# A minibinder against a SWIM zinc finger protein from Halobacteria

Target, a halobacterial SWIM zinc finger containing protein: MSDTEKLLEEMPPELLRGFLARELETDPDLERRLHSFLNTSDLDVYELRAEIESKYGYQTAPNFTQHEKRAESYIEKGRYRDAETIYRAMFEAMRDHLHEFDSHRGGFEHDETFQDAIASYATCIHDANLPHEEKCEYIEYCFDQWVDEHEEGGFPQHFREALWEMCTTEDDYRYWHPC

Starting binder: SIEEYVEKAKNIKDNKEFIRYVSKLAFELSEEDFIEFLQKLSKNLSEKQLDLLEDFGKMMFGQYYVILKSN

Folding the sequences together gives this model.
């Protein structure tokens, strides 16, 4: 165990948090590096989506328990960008398979997981407490999905609720029409 | 004028552009003028456009949703 690891293990969590808050308030470079670290995702949504797509078999859906546990682990660590990427990969891969399975083959559970993945995605963005400028891509994405679902006769309500949850300021709502 | 806004909205073929324009007016117009706009616009929309506009009203909460449902 390094001297640094020993110090951090012995430090009360509230004292550590207080020290970091003070340093972040007075050191813009540290704040930028922390934000960059938190915003760096180890996950590629397109690779993860392709992995999930590859697990669909003839009349069988993947089990998403491991994806959900992985996303929850990221949330516990405050890595909301990694968690939202997992949920996005899930519902994007699942969209093409909605209503494909009979109820006795897990069809209701599959389609419910789709809804829950969209909701969890929105919750990740909400809980990340992003300023409007950092939320813009998420808002635009959900807006596009919402309209597309209306056009296709799908499930626009899930994306409407996602927009409602992530849009928390007047600027968020005004982004729908760029100034 | 409100009639100009309605005519412009009716001529937007792309649904994403349509809803962006309606959303813009929701923030720019007075509540009274926006209600009149919605009432006049809704009389000339396809079923899919009405569904989208009603869903927009749910998102904005309150009287806009009620207005759309009553037309």
């Amino acid at each position: 165990m390094s001297d640094t690891e020993k110090l951090l293990e012995e430090m009360p969590p509230e004292l550590l948090r207080g020290f970091l808050a003070r340093e972040l308030e007075t050191d813009p470079d540290l704040e930028r590096r922390l934000h960059s670290f938190l915003n760096t995702s180890d996950l590629d949504v397109y690779e993860l989506r392709a992995e999930i797509e590859s697990k669909y078999g003839y009349q069988t859906a993947p089990n998403f328990t491991q994806h959900e546990k992985r996303a929850e682990s990221y949330i516990e660590k405050g890595r909301y960008r990694d968690a939202e990427t997992i949920y996005r990969a899930m519902f994007e891969a699942m969209r093409d398979h909605l209503h494909e399975f009979d109820s006795h083959r897990g069809g209701f559970e599959h389609d419910e997981t789709f809804q829950d993945a969209i909701a969890s995605y929105a919750t990740c963005i909400h809980d990340a407490n992003l300023p409007h400028e950092e939320k813009c891509e998420y808002i635009e994405y959900c807006f596009d999905q919402w309209v597309d679902e209306h056009e296709e006769g799908g499930f626009p309500q899930h994306f409407r609720e996602a927009l409602w949850e992530m849009c928390t300021t007047e600027d968020d709502y005004r982004y729908w029409h760029p100034c | 004028s409100i009639e100009e806004y309605v005519e412009k909205a009716k001529n937007i073929k792309d649904n994403k552009e349509f809803i962006r324009y309606v959303s813009k007016l929701a923030f720019e117009l007075s509540e009274e003028d926006f209600i009149e706009f919605l009432q006049k616009l809704s009389k000339n929309l396809s079923e899919k456009q009405l569904d989208l506009l009603e869903d927009f009203g749910k998102m904005m909460f309150g009287q806009y949703y009620v207005i759309l449902k009553s037309n």

All structures and binding effects described here were computed, not measured.

## The aromatic patch around target W176

The first mutant was M59I, in binder helix 4, where the methionine lay against target W146, R160, L163 and W176. The binder's predicted hold on the target was essentially unchanged. Isoleucine kept these partners except L163, so the shorter hydrophobic side chain apparently did much the same job here. The starting design remained the baseline.

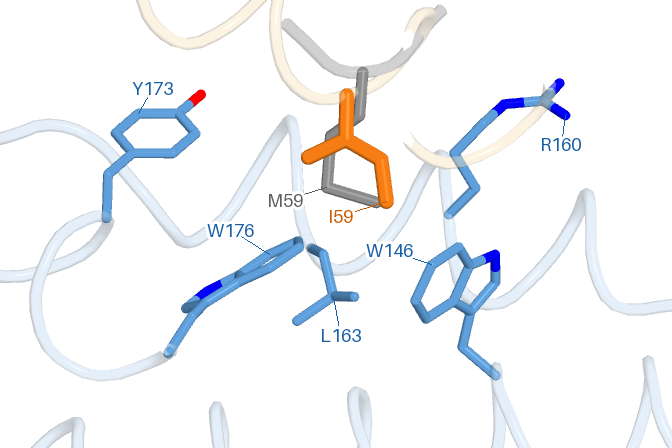
M59I with target W146, R160, L163, Y173 and W176, showing the old side chain in gray, the new one in orange and target residues in blue. Each close-up shows one of several predicted models, with close polar atoms joined by dashes; the discussion ignores those that don't recur across predictions.

S23N, in helix 2, replaced a serine that rested against target W176. This mutant formed a stronger modelled interaction than the baseline and was carried forward. Asparagine kept the W176 contact and added a hydrogen bond to the backbone of target Y173, although binder F27 lost touch with target H177. The amide probably reached a partner too distant for the serine hydroxyl.

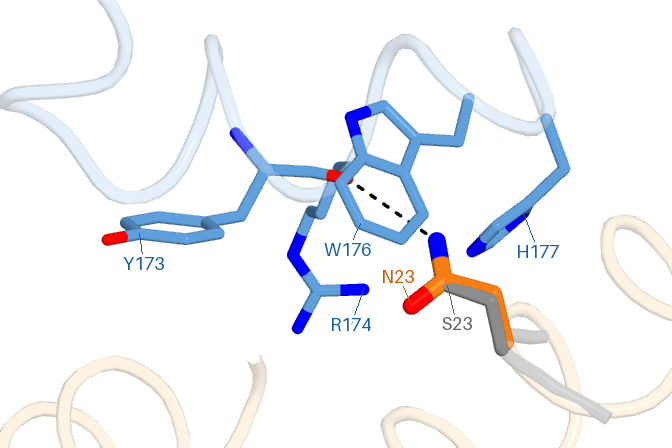
S23N with target Y173, R174, W176 and H177.

## Charged contacts of helices 4 and 2

D55Q changed a helix 4 aspartate that hydrogen-bonded to target W146 and H150, packed against both and R160, and formed a salt bridge with R160. Predicted affinity fell sharply, and the replacement was dropped. The mutant could not be placed reliably on the target, so its contacts are unknown. Glutamine is neutral and longer, which would remove the ion pair and could misalign the hydrogen bonds.

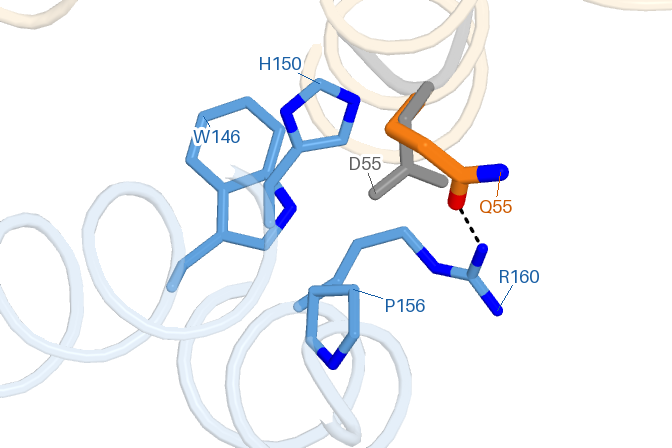
D55Q with target W146, H150, P156 and R160.

K16M, in helix 2, replaced a lysine that ran along target F143, D144 and V147 and paired with D148. The computed hold loosened, and the baseline stood. Methionine preserved the packing but lost the salt bridge, and a new contact between binder F61 and target W164 did not compensate. The lysine's charge seemed to matter in addition to its aliphatic stem.

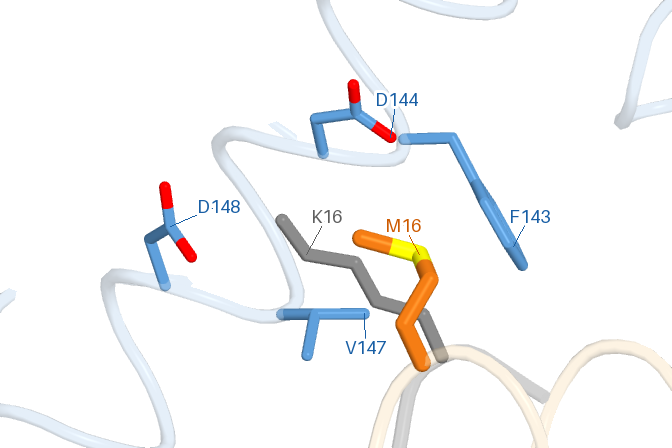
K16M with target F143, D144, V147 and D148.

## Helix 4 beside target Y173 and W164

Q63A shortened a binder glutamine that leaned on target Y173. The modelled interaction was stronger than that of the baseline, so Q63A joined S23N. Alanine still touched Y173, while binder L52, M59 and I67 gained contacts with target V147, Y173 and E170, respectively, and M59 left W146. A small residue that favors helices may have let this segment settle more snugly.

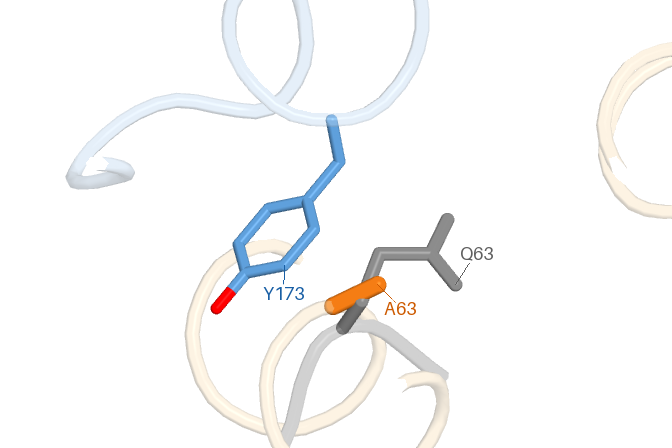
Q63A with target Y173.

Next came G62P, at a binder glycine that only grazed target W164 and Y173. Predicted affinity diminished, and the glycine stayed. Proline made no lasting contact, and binder L52 came away from target V147. Lacking a backbone NH, proline may have distorted the helix.

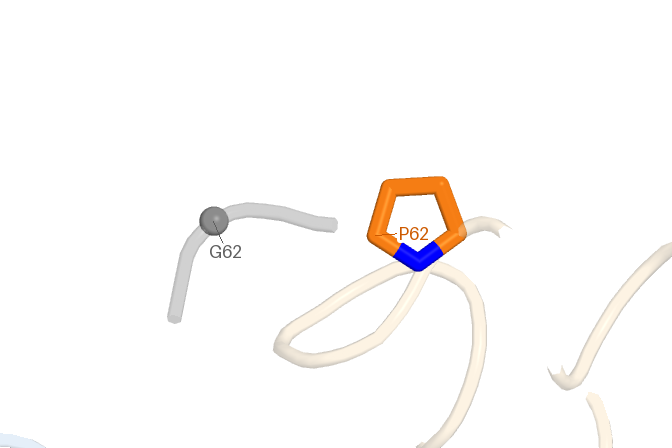
G62P, with the old binder laid onto the new pose and no target residue near enough to draw.

G62L put leucine in place of the same glycine beside target W164 and Y173. The expected hold loosened here too, leaving the baseline as it was. Leucine packed against W164, but binder L52, M59 and V66 lost their contacts with target V147, Y173 and T169, respectively. Together, the two mutants suggested that a larger residue at 62 disturbs how the helix sits.

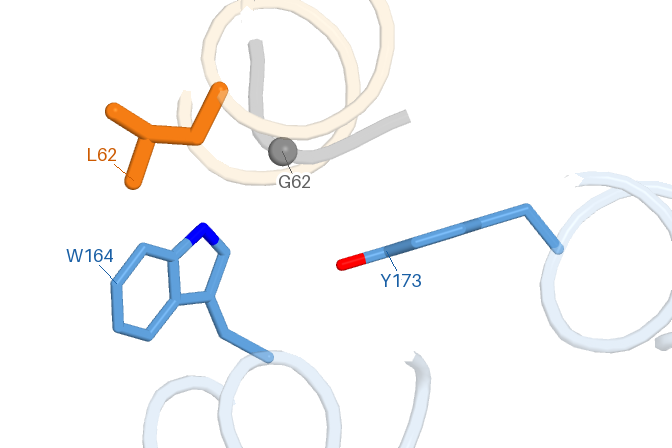
G62L with target W164 and Y173.

## Helix 4 opposite target R160

D55Q was tried again, now on the S23N/Q63A baseline, where the aspartate still hydrogen-bonded to target W146 and H150 and paired with R160. The predicted interaction was far weaker, and D55 was kept. Once more, no dependable bound arrangement emerged. The intervening replacements had apparently not eased the dependence on this carboxylate.

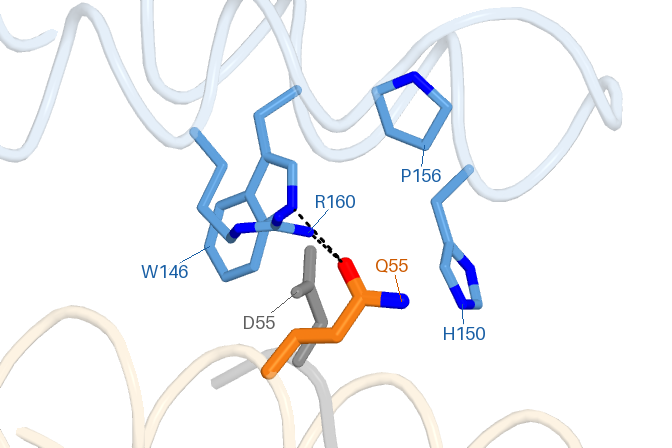
D55Q on the S23N/Q63A baseline, with target W146, H150, P156 and R160.

M59I was also revisited, with the methionine now lying against target L163, Y173 and W176. Computed affinity improved, making S23N/M59I/Q63A the baseline. Isoleucine packed against W146, R160 and Y173, and its backbone hydrogen-bonded to target W164, though the contacts of binder L52 with V147 and V66 with Y173 lapsed. Since the same replacement had been neutral earlier, its value probably depended on how the helix sat once S23N and Q63A were present.

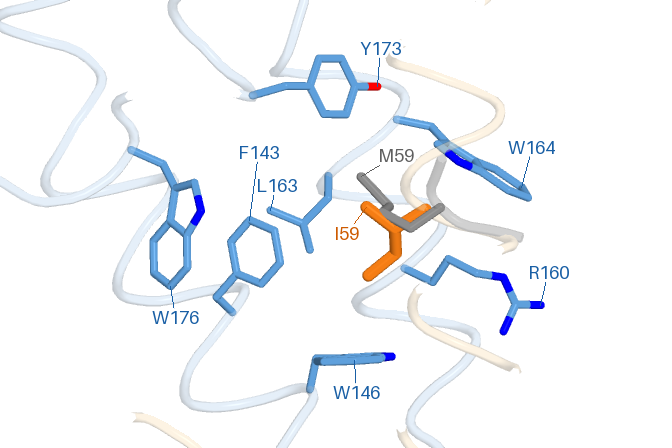
M59I with target F143, W146, R160, L163, W164, Y173 and W176.

K58I replaced a binder lysine that lay against target R160, like charge beside like charge, and whose backbone hydrogen-bonded to W164. The modelled hold was about the same, so the baseline did not change. Isoleucine packed against R160 and W164, but the backbone bond disappeared. Binder R20 gained a hydrogen bond to the target W176 backbone, while D55 stopped packing against R160. Any relief of repulsion may have been offset by these losses.

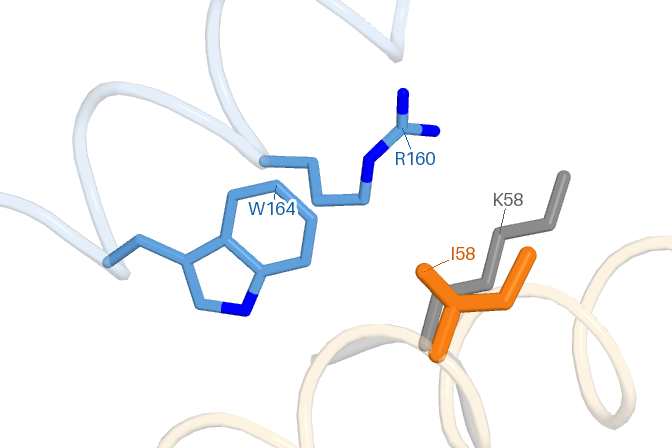
K58I with target R160 and W164.

## The helix 4 tail and the face of helix 2

V66Q exchanged a helix 4 valine that sat against target loop residues T168 and T169. The predicted interaction was much weaker than that of the baseline, and valine was retained. Glutamine found no stable partner. The backbone bonds from binder K58 and I59 to target W164 vanished, as did the contact of A63 with Y173, although R20 gained a bond to the W176 backbone. The compact valine probably helped seat this whole stretch of helix.

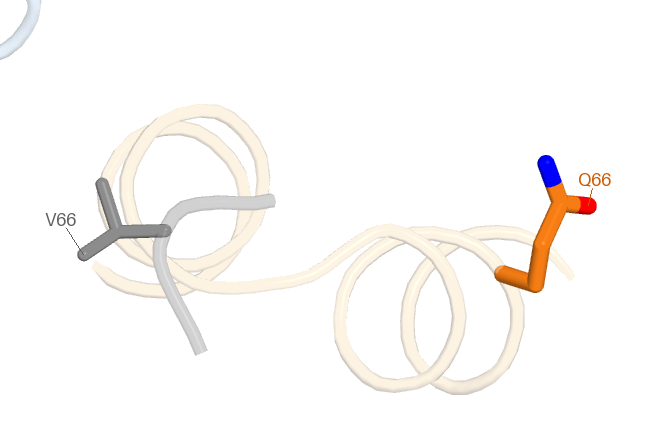
V66Q, with the old binder laid onto the new pose and no target residue close enough to show.

I19Y, in helix 2, enlarged an isoleucine that packed against target W146. Expected affinity dropped steeply, and the mutant was set aside. Its position on the target was too uncertain to assign contacts. The tyrosine ring may simply have been too large for the space beside the tryptophan.

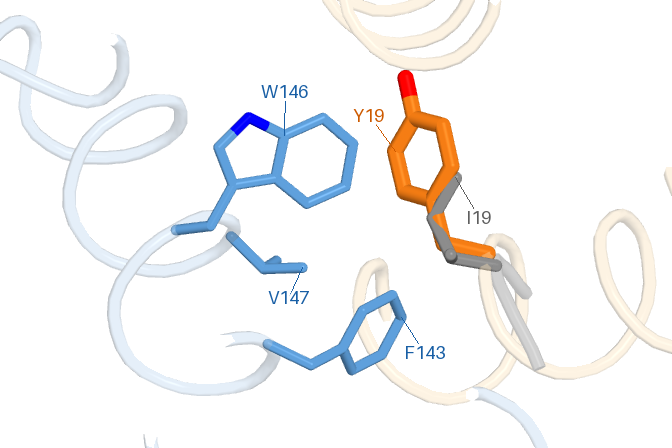
I19Y with target F143, W146 and V147.

S70N altered a serine near the binder's C-terminus that had no persistent target contact. The computed hold was effectively unchanged, and the serine stayed. Asparagine did not engage the target either, consistent with a position outside the interface.

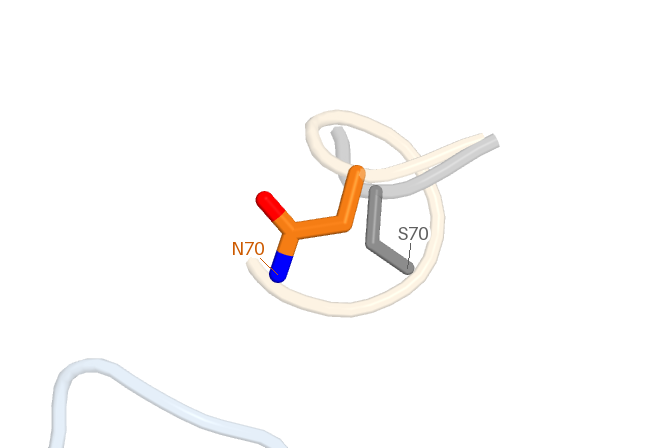
S70N, with no target residue within drawing range.

A63N replaced the binder alanine resting on target Y173. The modelled interaction was far weaker than that of the baseline, which kept its alanine. Asparagine did not maintain the contact, and binder I59 also left Y173. The bond from the K58 backbone to target W164 and the salt bridge from R20 to target E140 were lost, despite new contacts of binder K16 with D144 and F27 with E170. The original glutamine had managed to pack here, so asparagine may have suffered from holding its amide close to the backbone and from its poorer fit in helices.

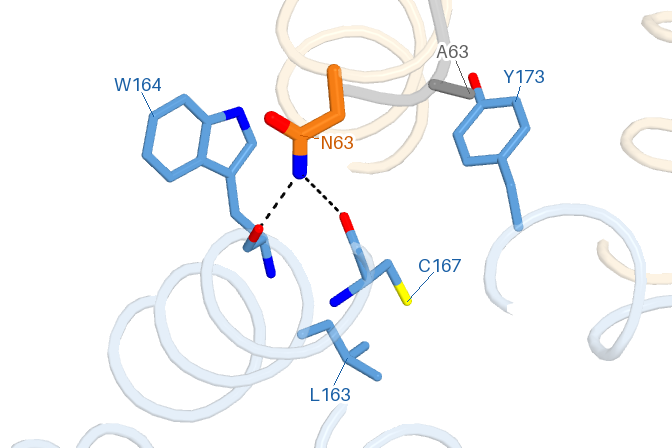
A63N with target L163, W164, C167 and Y173.

K16I replaced the binder lysine that lay along target D144 and V147 and paired with D148. Predicted affinity was greatly diminished, and the lysine stayed. Like methionine, isoleucine kept the packing and lost the salt bridge, while binder F27 picked up target E170. Both mutants pointed to a need for positive charge, though the contacts did not explain why this loss was larger.

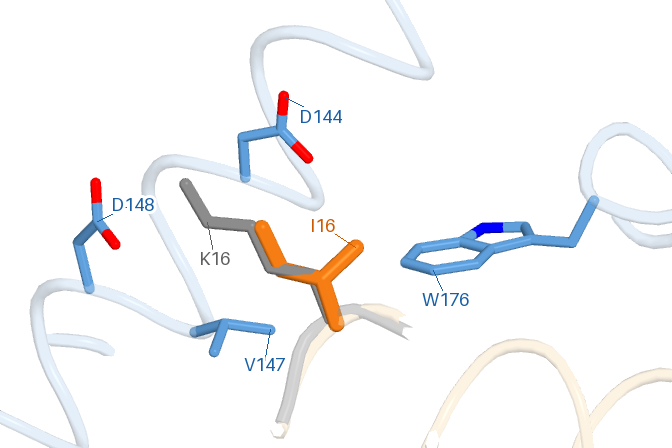
K16I with target D144, V147, D148 and W176.

## What the target wants from a binder

The best design was S23N/M59I/Q63A, with a confidently modelled interface and a predicted affinity far better than that of the start.

Final binder: SIEEYVEKAKNIKDNKEFIRYVNKLAFELSEEDFIEFLQKLSKNLSEKQLDLLEDFGKIMFGAYYVILKSN

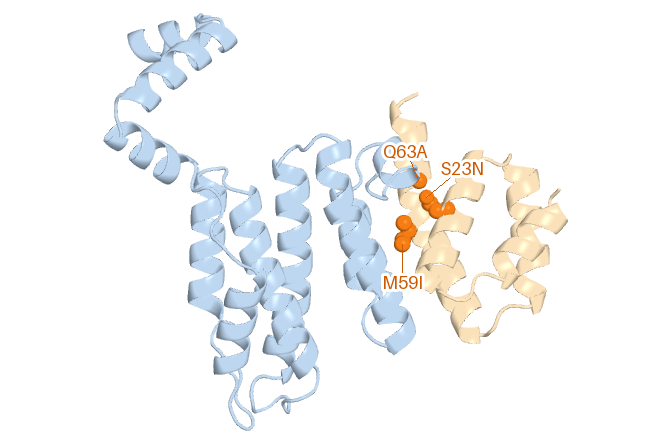
The final complex, with the target in pale blue, the binder in pale orange and side chains that differ from the start as orange spheres.

The predictions favor a mostly hydrophobic core bordered by well-matched polar groups. On binder helix 4, they favor aspartate at 55 to engage target W146, H150 and R160, glycine at 62, alanine at 63 against Y173, and a compact hydrophobic residue at 66 against T168 and T169. Isoleucine at 59 was preferred once N23 and A63 were in place. On helix 2, they favor lysine at 16 for target D148, a medium aliphatic residue at 19 against W146, and asparagine at 23 to reach the Y173 backbone.

Other final contacts were never tested by replacement. These included binder R20 with target E140, D144 and H177, F27 with Y173 and R174, L52 and F56 with W146, N15 and K48 with E151, and I67 with E170.

Binder positions 58 and 70 tolerated the replacements tried. The predictions argue against removing the charge at 16 or 55, a large ring at 19, proline or added bulk at 62, and amide side chains at 63 or 66.